# A nanobody against an OmpH family outer membrane protein from Bacteroidota

The target is an OmpH family outer membrane protein from Bacteroidota, and the sequence used may be a single domain of it.

Target: MQRTLATLTFCAAALFATAQSREIKVVDTDAMRVSATKHTELVHKTVTLDADQRAKVQEVYMNYERQLDGLNQRFEIGGLSKEEREAEMAPQWASLERMVDEQLATILNPEQLGKWQEARR

Starting nanobody, the first parent: QVQLVESGGGLVQAGGSLRLSCAASGRTFVVYNMGWFRQAPGKERESVAAINLIRDTTHYADSVKGRFTISRDNSKNTVYLQMNSLKPEDTAVYYCAASKSLGYFGAEGYDYWGQGTQVTVSS

Folding the sequences together gives this model.
């Protein structure tokens, strides 16, 4: 019993430690910065941002990339298939999109927001 | 309105290759994902391949992995599906689709659809 319990505890501890060592940690990467920059360039091309707006929009998309990475890491740990993950995570992805839209609406003036919404329509 | 126009379909022998193209036209628009779907007679439409236009990441149905390749040109106006080692079961109408969603790739998340192009693979 003691040897069997220690073996199960070791295996459980190893699995738990592996799960804990793979727990969500989001660190900014060059890929995320490239993606955020491409998103920002698309907004700029569509509505023409000033320098202050450009910096704020860049940060909106950096935050989006961090949250998306966190969501994706969570589902890799969970072992769901890609299709199951997409279905289970769809509302969370929609929530992130809504957050981006709301943050852009606080940065863009009414004319810019109208152009952005038209391009997205 | 955005319009997607597929081309490159046709009749081909099993083992052959085809390259489908999808050109986006119309007013300026912002989409994040483009993909190919197919529908065989009597079957539901199914996802074949998709590409994220910001990250250039790709996704494939298991039934086509290693045989089909999705790509795009640098202008982002055209998406391609290179189909190699074609089998009779690949016979279907192939549809191009585009999505406004940042992260959603399911069929229900595609907002624009082309008219479809027929691919027929004879044995």

Every structure and ranking described here is a computed prediction, and none has been measured in the laboratory. Residues are numbered sequentially along each chain, not by an antibody scheme.

## 1. S to T at position 101 and L to Y at position 102

This candidate carries two neighbouring CDR3 mutations, S101T and L102Y, and ranks far worse than the parent. In the parent, binder L102 rests against target Y64 and E97, and its backbone hydrogen-bonds to E97, while S101 only grazes E97. The model finds no reliable placement for the candidate. Tyrosine is bulkier and more polar than leucine, which may disturb this contact, but S101T changes at the same time. The parent stays.

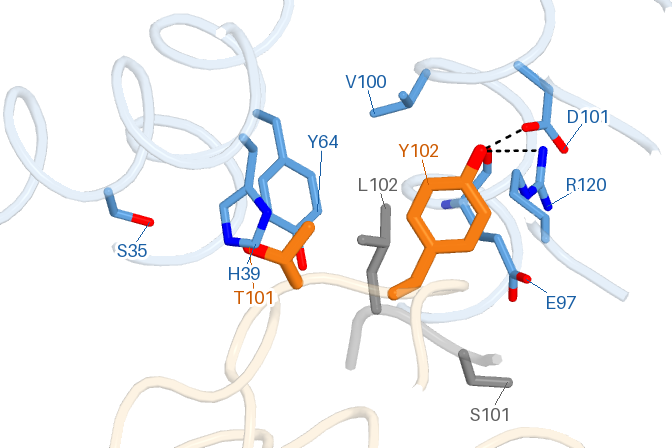
Close-up of L102Y and S101T, with the old side chains in gray, the new ones in orange and target residues, including Y64, E97 and R120, in blue. In every panel, a dashed line is a polar contact in that particular model; the discussion ignores those that don't recur across predictions.

## 2. F to D at position 29, G to Q at position 103 and A to E at position 107

F29D in CDR1 joins G103Q and A107E in CDR3, and together they are predicted to diminish binding greatly. The parent's G103 makes a backbone hydrogen bond to target E97, F29 lightly meets A119, and A107 has no lasting contact. The candidate has no trustworthy pose, so the contacts do not show which mutation is responsible. The parent is unchanged.

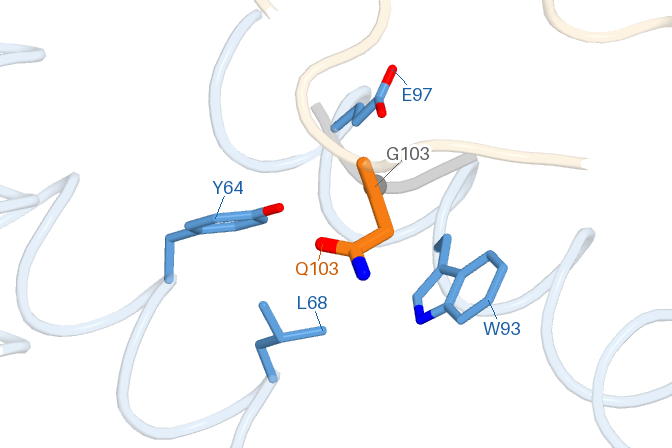
Close-up of G103Q with target residues Y64, L68, W93 and E97.

## 3. S to G at position 101, L to P at position 102 and Y to V at position 112

With S101G, L102P and Y112V, all in CDR3, the candidate is predicted to bind far worse. The parent uses L102 against target Y64 and E97, and the side chain of Y112 hydrogen-bonds to the backbone of R121. No dependable pose emerges for the candidate. Valine has no polar side-chain group to replace the bond from Y112, a likely handicap, though the three mutations cannot be separated. The parent carries on.

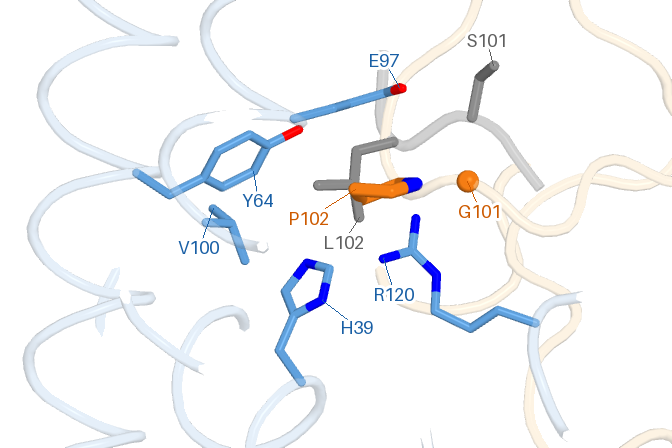
Close-up of L102P and S101G with target residues H39, Y64, E97, V100 and R120.

## 4. R to I at position 27, F to I at position 105 and Y to R at position 112

R27I in CDR1, with F105I and Y112R in CDR3, ranks worse than the parent. The R27 side chain had hydrogen-bonded to the backbone of target E118 and R121; I27 makes no lasting contact. I105 loses a faint touch on E86, whereas R112 keeps the bond to the backbone of R121, and L102 gains contact with V100. Isoleucine cannot form the side-chain hydrogen bonds of arginine, which may account for part of the drop. The parent is kept.

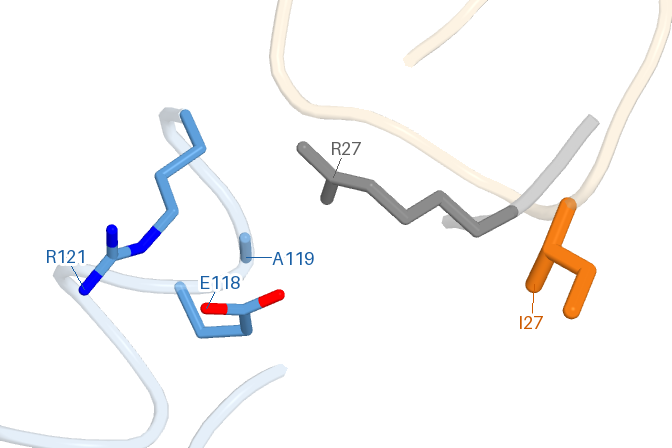
Close-up of R27I with target residues E118, A119 and R121.

## 5. I to Q at position 54 and S to Q at position 101

I54Q in CDR2 and S101Q in CDR3 give a candidate that is predicted to bind far worse. The parent's I54 nestles against target S35, K38 and H39, with a backbone hydrogen bond to K38. The candidate's pose cannot be trusted. Glutamine is polar where isoleucine is hydrophobic, so it may weaken this packing, but S101Q could also contribute. The parent remains.

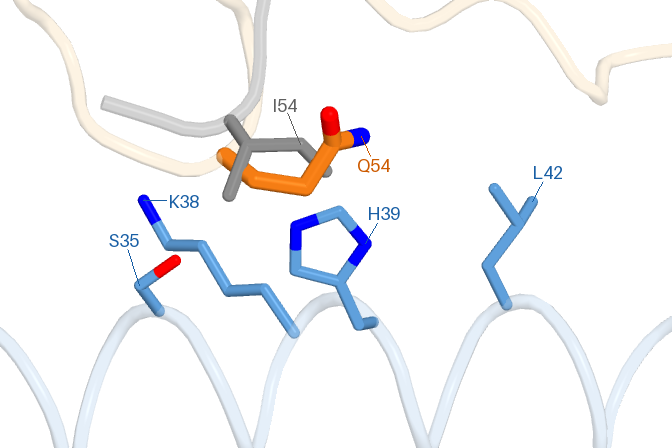
Close-up of I54Q with target residues S35, K38, H39 and L42.

## 6. V to M at position 30 and G to V at position 103

V30M in CDR1 and G103V in CDR3 are together predicted to diminish binding. V30 had pressed on target L42, W116 and R120 and shared a backbone hydrogen bond with A119. M30 touches only A119 and R120. V103 trades the backbone bond to E97 for contact with Y64, L68 and W93. K100 gains a side-chain bond to the backbone of R121, while Y112 loses its own. The new hydrophobic contact at 103 apparently does not repay these losses. The parent does not change.

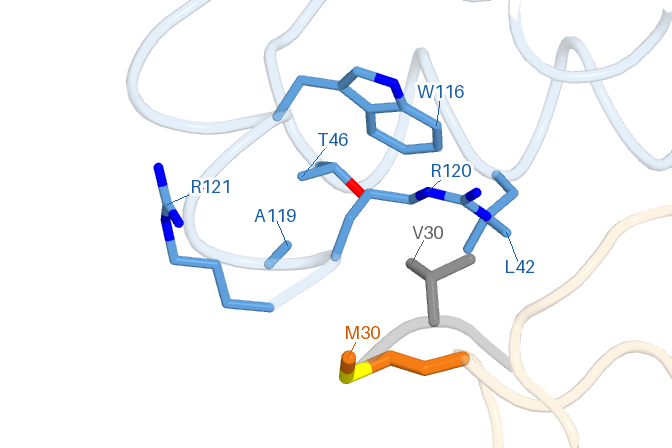
Close-up of V30M with target residues L42, T46, W116, A119, R120 and R121.

## 7. K to Y at position 100 and S to R at position 101

The adjacent CDR3 mutations K100Y and S101R yield a candidate that ranks worse. K100 had contacted target R120 and R121, with hydrogen bonds to R120 from both its backbone and its side chain. Y100 keeps the backbone bond and the contact with R120 but loses the rest. R101, like S101, just brushes E97, and R27 drops its bond to the backbone of E118. The missing side-chain bond at 100 is a plausible cause, though not an isolated one. The parent holds.

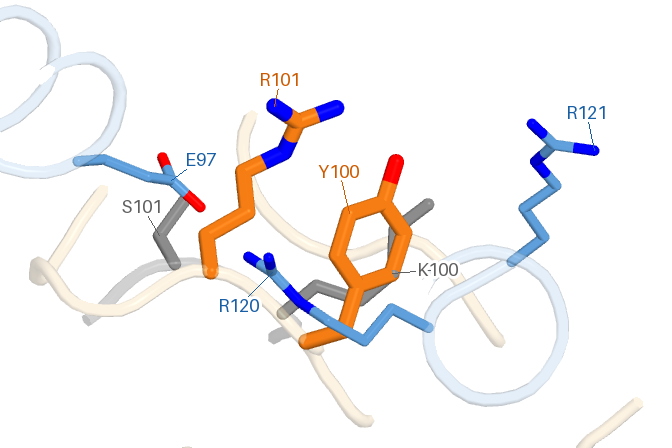
Close-up of K100Y and S101R with target residues E97, R120 and R121.

## 8. V to F at position 30, R to K at position 55 and G to R at position 103

Combining V30F in CDR1, R55K in CDR2 and G103R in CDR3 is predicted to diminish binding. F30 covers target L42, T46, W116 and A119, but gives up R120 and the backbone bond with A119. K55 preserves the salt bridge with E65, as its positive charge would suggest, and adds S35. R103 lies on W93 but loses the backbone bond to E97, and Y112 loses its bond to R121. With gains elsewhere too, from F29 and K100, the contacts do not settle the cause. The parent stays in place.

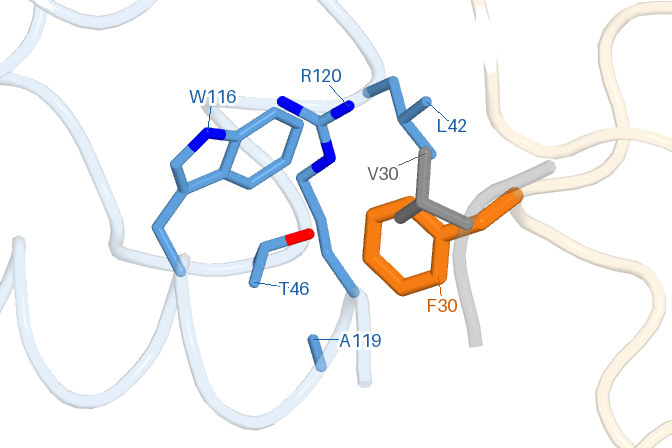
Close-up of V30F with target residues L42, T46, W116, A119 and R120.

## 9. V to Y at position 30, Y to M at position 104 and Y to W at position 112

V30Y in CDR1, with Y104M and Y112W in CDR3, ranks far worse. The parent's V30 sits among target L42, W116, A119 and R120, Y104 skims W93, and Y112 bonds to the backbone of R121. The model offers no convincing pose for the candidate. Tyrosine is larger and more polar than valine, which may suit this hydrophobic spot poorly, but the other mutations blur the picture. The parent is still the starting design.

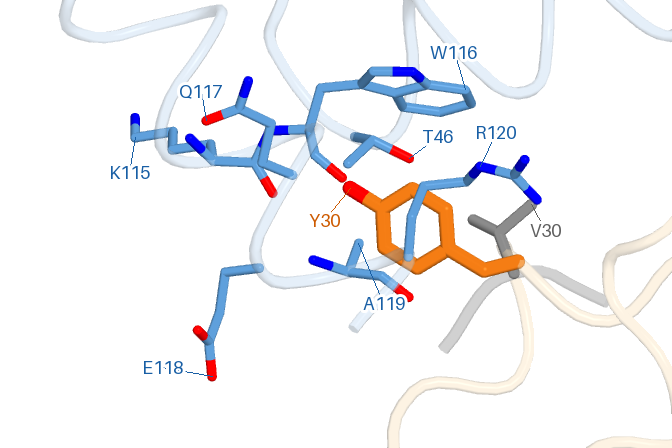
Close-up of V30Y, laid onto the earlier design's pose, with target residues including T46, W116, A119 and R120.

## 10. G to R at position 103 and F to Y at position 105

G103R and F105Y, both in CDR3, are together predicted to boost binding. R103 lies on target W93 while keeping the backbone hydrogen bond to E97, which the earlier candidate with R103 had lost. Y105 shifts its light touch from E86 to W93, and R27 gains contact with R121. The long arginine side chain probably adds contact that glycine cannot offer, though F105Y may share the credit. This candidate becomes the parent.

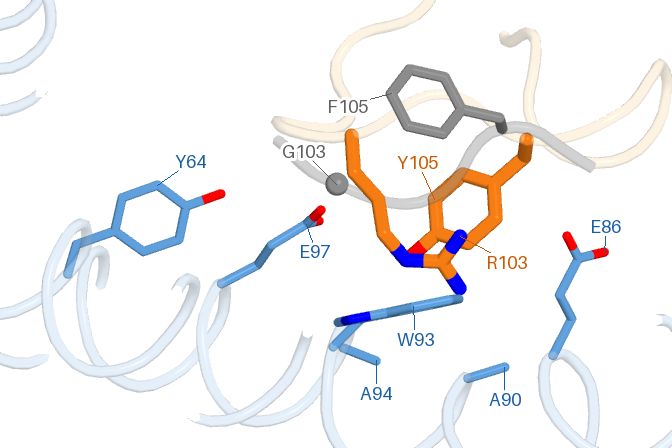
Close-up of G103R and F105Y with target residues Y64, E86, A90, W93, A94 and E97.

## 11. V to L at position 30, Y to L at position 32 and S to R at position 101

V30L and Y32L in CDR1, plus S101R in CDR3, give a candidate that ranks better than its parent. L30 covers target L42, W116, A119 and R120 but loses backbone hydrogen bonds to A119 and R120. L32 holds H39, L42 and R120 more loosely than Y32 did, and R101 exchanges a hydrogen bond to E97 for light touches on E97 and R120. The whole pose shifts: R27 loses its bonds to E118 and R121, while K100 gains one to the backbone of A119 and H59 meets E86. Leucine's larger hydrophobic side chain may help at 30, but the shift obscures each mutation's share. This is the new parent.

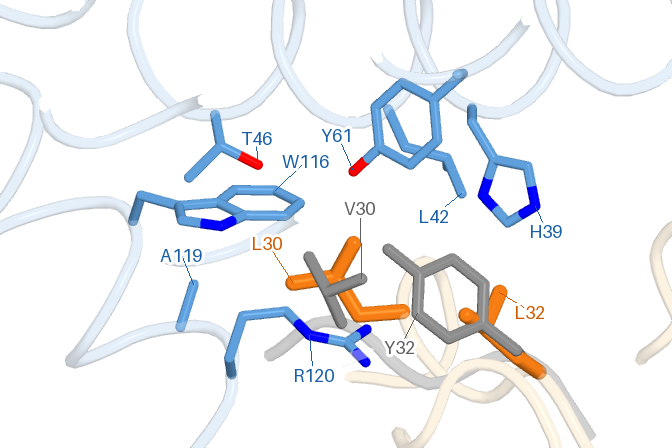
Close-up of V30L and Y32L with target residues H39, L42, T46, Y61, W116, A119 and R120.

## 12. L to S at position 32 and I to L at position 54

L32S in CDR1 and I54L in CDR2 are predicted to diminish binding greatly. In the parent, L32 lightly touches target H39, L42 and R120, and I54 packs against S35, K38 and H39 with a backbone bond to K38. The candidate's placement is unreliable. Serine is small and polar, so it may forfeit hydrophobic contact at 32, yet the seemingly mild I54L cannot be cleared. The parent is retained.

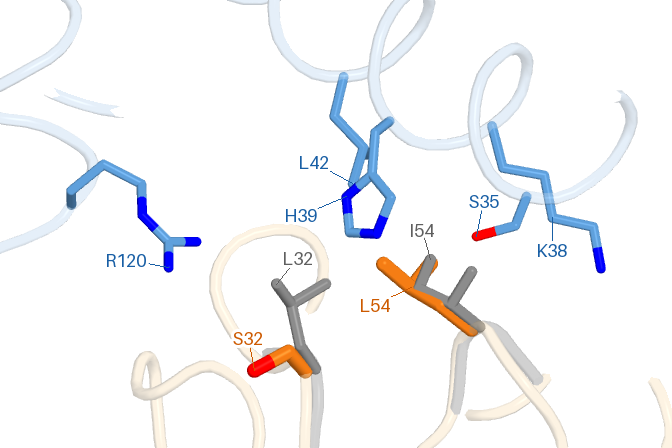
Close-up of I54L and L32S, laid onto the earlier design's pose, with target residues S35, K38, H39, L42 and R120.

## 13. L to F at position 32 and Y to R at position 105

L32F in CDR1 with Y105R in CDR3 leaves the predicted binding about the same. F32 sits more firmly on target H39 and L42, and R105 forms a salt bridge with E86, its opposite in charge, while keeping W93. Against this, K100 loses its packing on R120, L102 its contact with V100 and Y112 its bond to R121. Gains and losses may roughly cancel. The candidate is not carried forward.

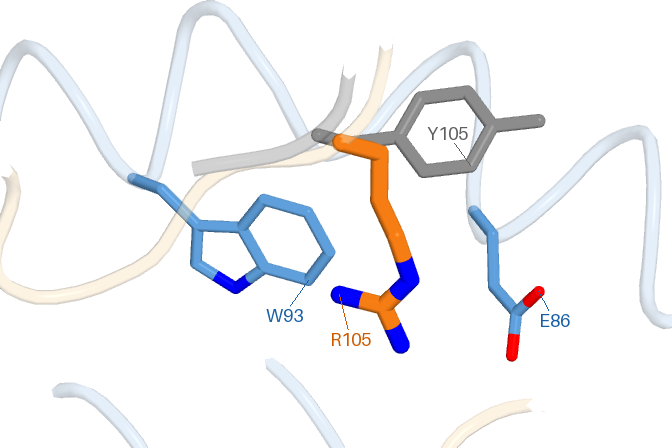
Close-up of Y105R with target residues E86 and W93.

## 14. F to D at position 29, Y to P at position 104 and A to E at position 107

F29D in CDR1, together with Y104P and A107E in CDR3, is predicted to bind better than the parent. D29 keeps only a light touch on target L42, P104 still skims W93, and E107 has no lasting contact. Elsewhere, L32 settles on H39 and Y105 adds A90, while H59 lets go of E86. The direct contacts of the mutated residues do not explain the gain. F29D and A107E also appeared in the failed candidate with G103Q, so their effect seems to depend on the accompanying sequence. This candidate becomes the parent.

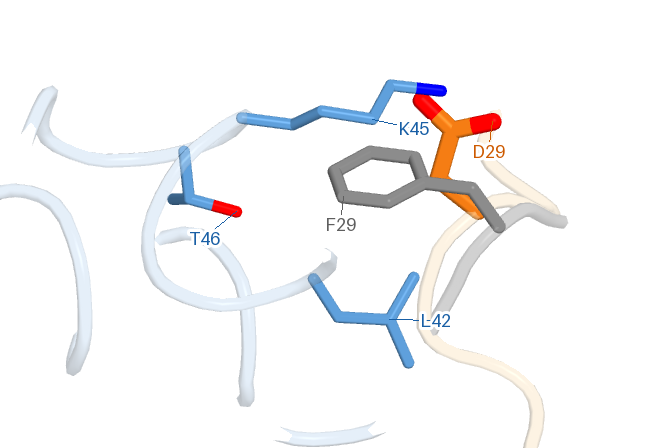
Close-up of F29D with target residues L42, K45 and T46.

## 15. R to Y at position 101 and Y to H at position 105

Two CDR3 mutations, R101Y and Y105H, produce a candidate that ranks far worse. The parent's Y105 packs against target E86, A87, A90 and W93, and R101 lightly meets E97 and R120. No credible pose is found for the candidate. Histidine is smaller than tyrosine and may fill this patch less well, but R101Y is not ruled out. The parent stands.

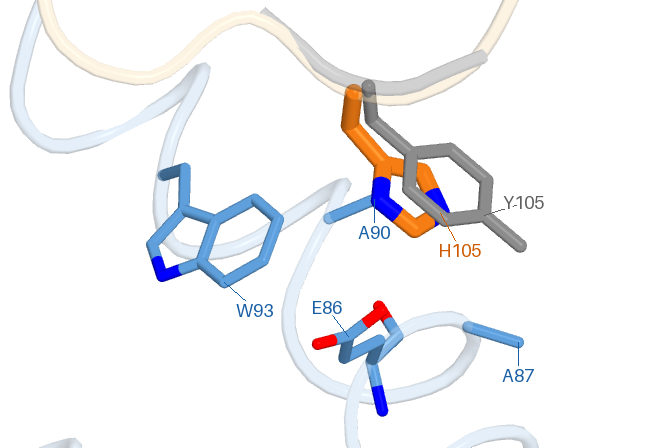
Close-up of Y105H, laid onto the earlier design's pose, with target residues E86, A87, A90 and W93.

## The overall best

The best design is the candidate with F29D, Y104P and A107E, which also carries V30L, Y32L, S101R, G103R and F105Y. It ranks far better than the starting nanobody, with a confident predicted interface.

Final design: QVQLVESGGGLVQAGGSLRLSCAASGRTDLVLNMGWFRQAPGKERESVAAINLIRDTTHYADSVKGRFTISRDNSKNTVYLQMNSLKPEDTAVYYCAASKRLRPYGEEGYDYWGQGTQVTVSS

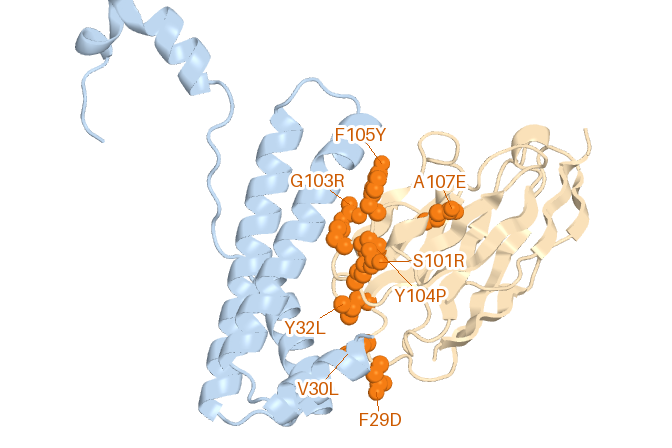
The whole final complex, with the target in pale blue, the binder in pale orange and the side chains that differ from the start as orange spheres.

## What this target wants from a binder

The predictions favor a hydrophobic CDR1 tip: leucine at position 30, against target L42, W116, A119 and R120. Methionine, phenylalanine and tyrosine there all appear in candidates that rank worse, though never alone. Position 32 accepts leucine, and phenylalanine with no clear change, while serine is part of a failure.

In CDR2, they favor keeping I54 against S35, K38 and H39, and a positive charge at 55 to pair with E65. In CDR3, they favor L102 beside Y64, E97 and V100, arginine at 103 over W93, and tyrosine at 105 on the patch formed by E86, A87, A90 and W93. Arginine at 103 succeeds in one combination and not in another, so its value depends on context.

Near the target's C-terminal end, side chains that can hydrogen-bond suit the backbone of A119 and R121, as K100 and Y112 do, and R27 can pair with E118. Replacing any of these three accompanies a worse rank, but always alongside other mutations.

What to avoid, on these predictions, is polar substitution at 54, replacement of L102, and extra positive charge near K38 or K82. The last follows from charge repulsion rather than from a direct test.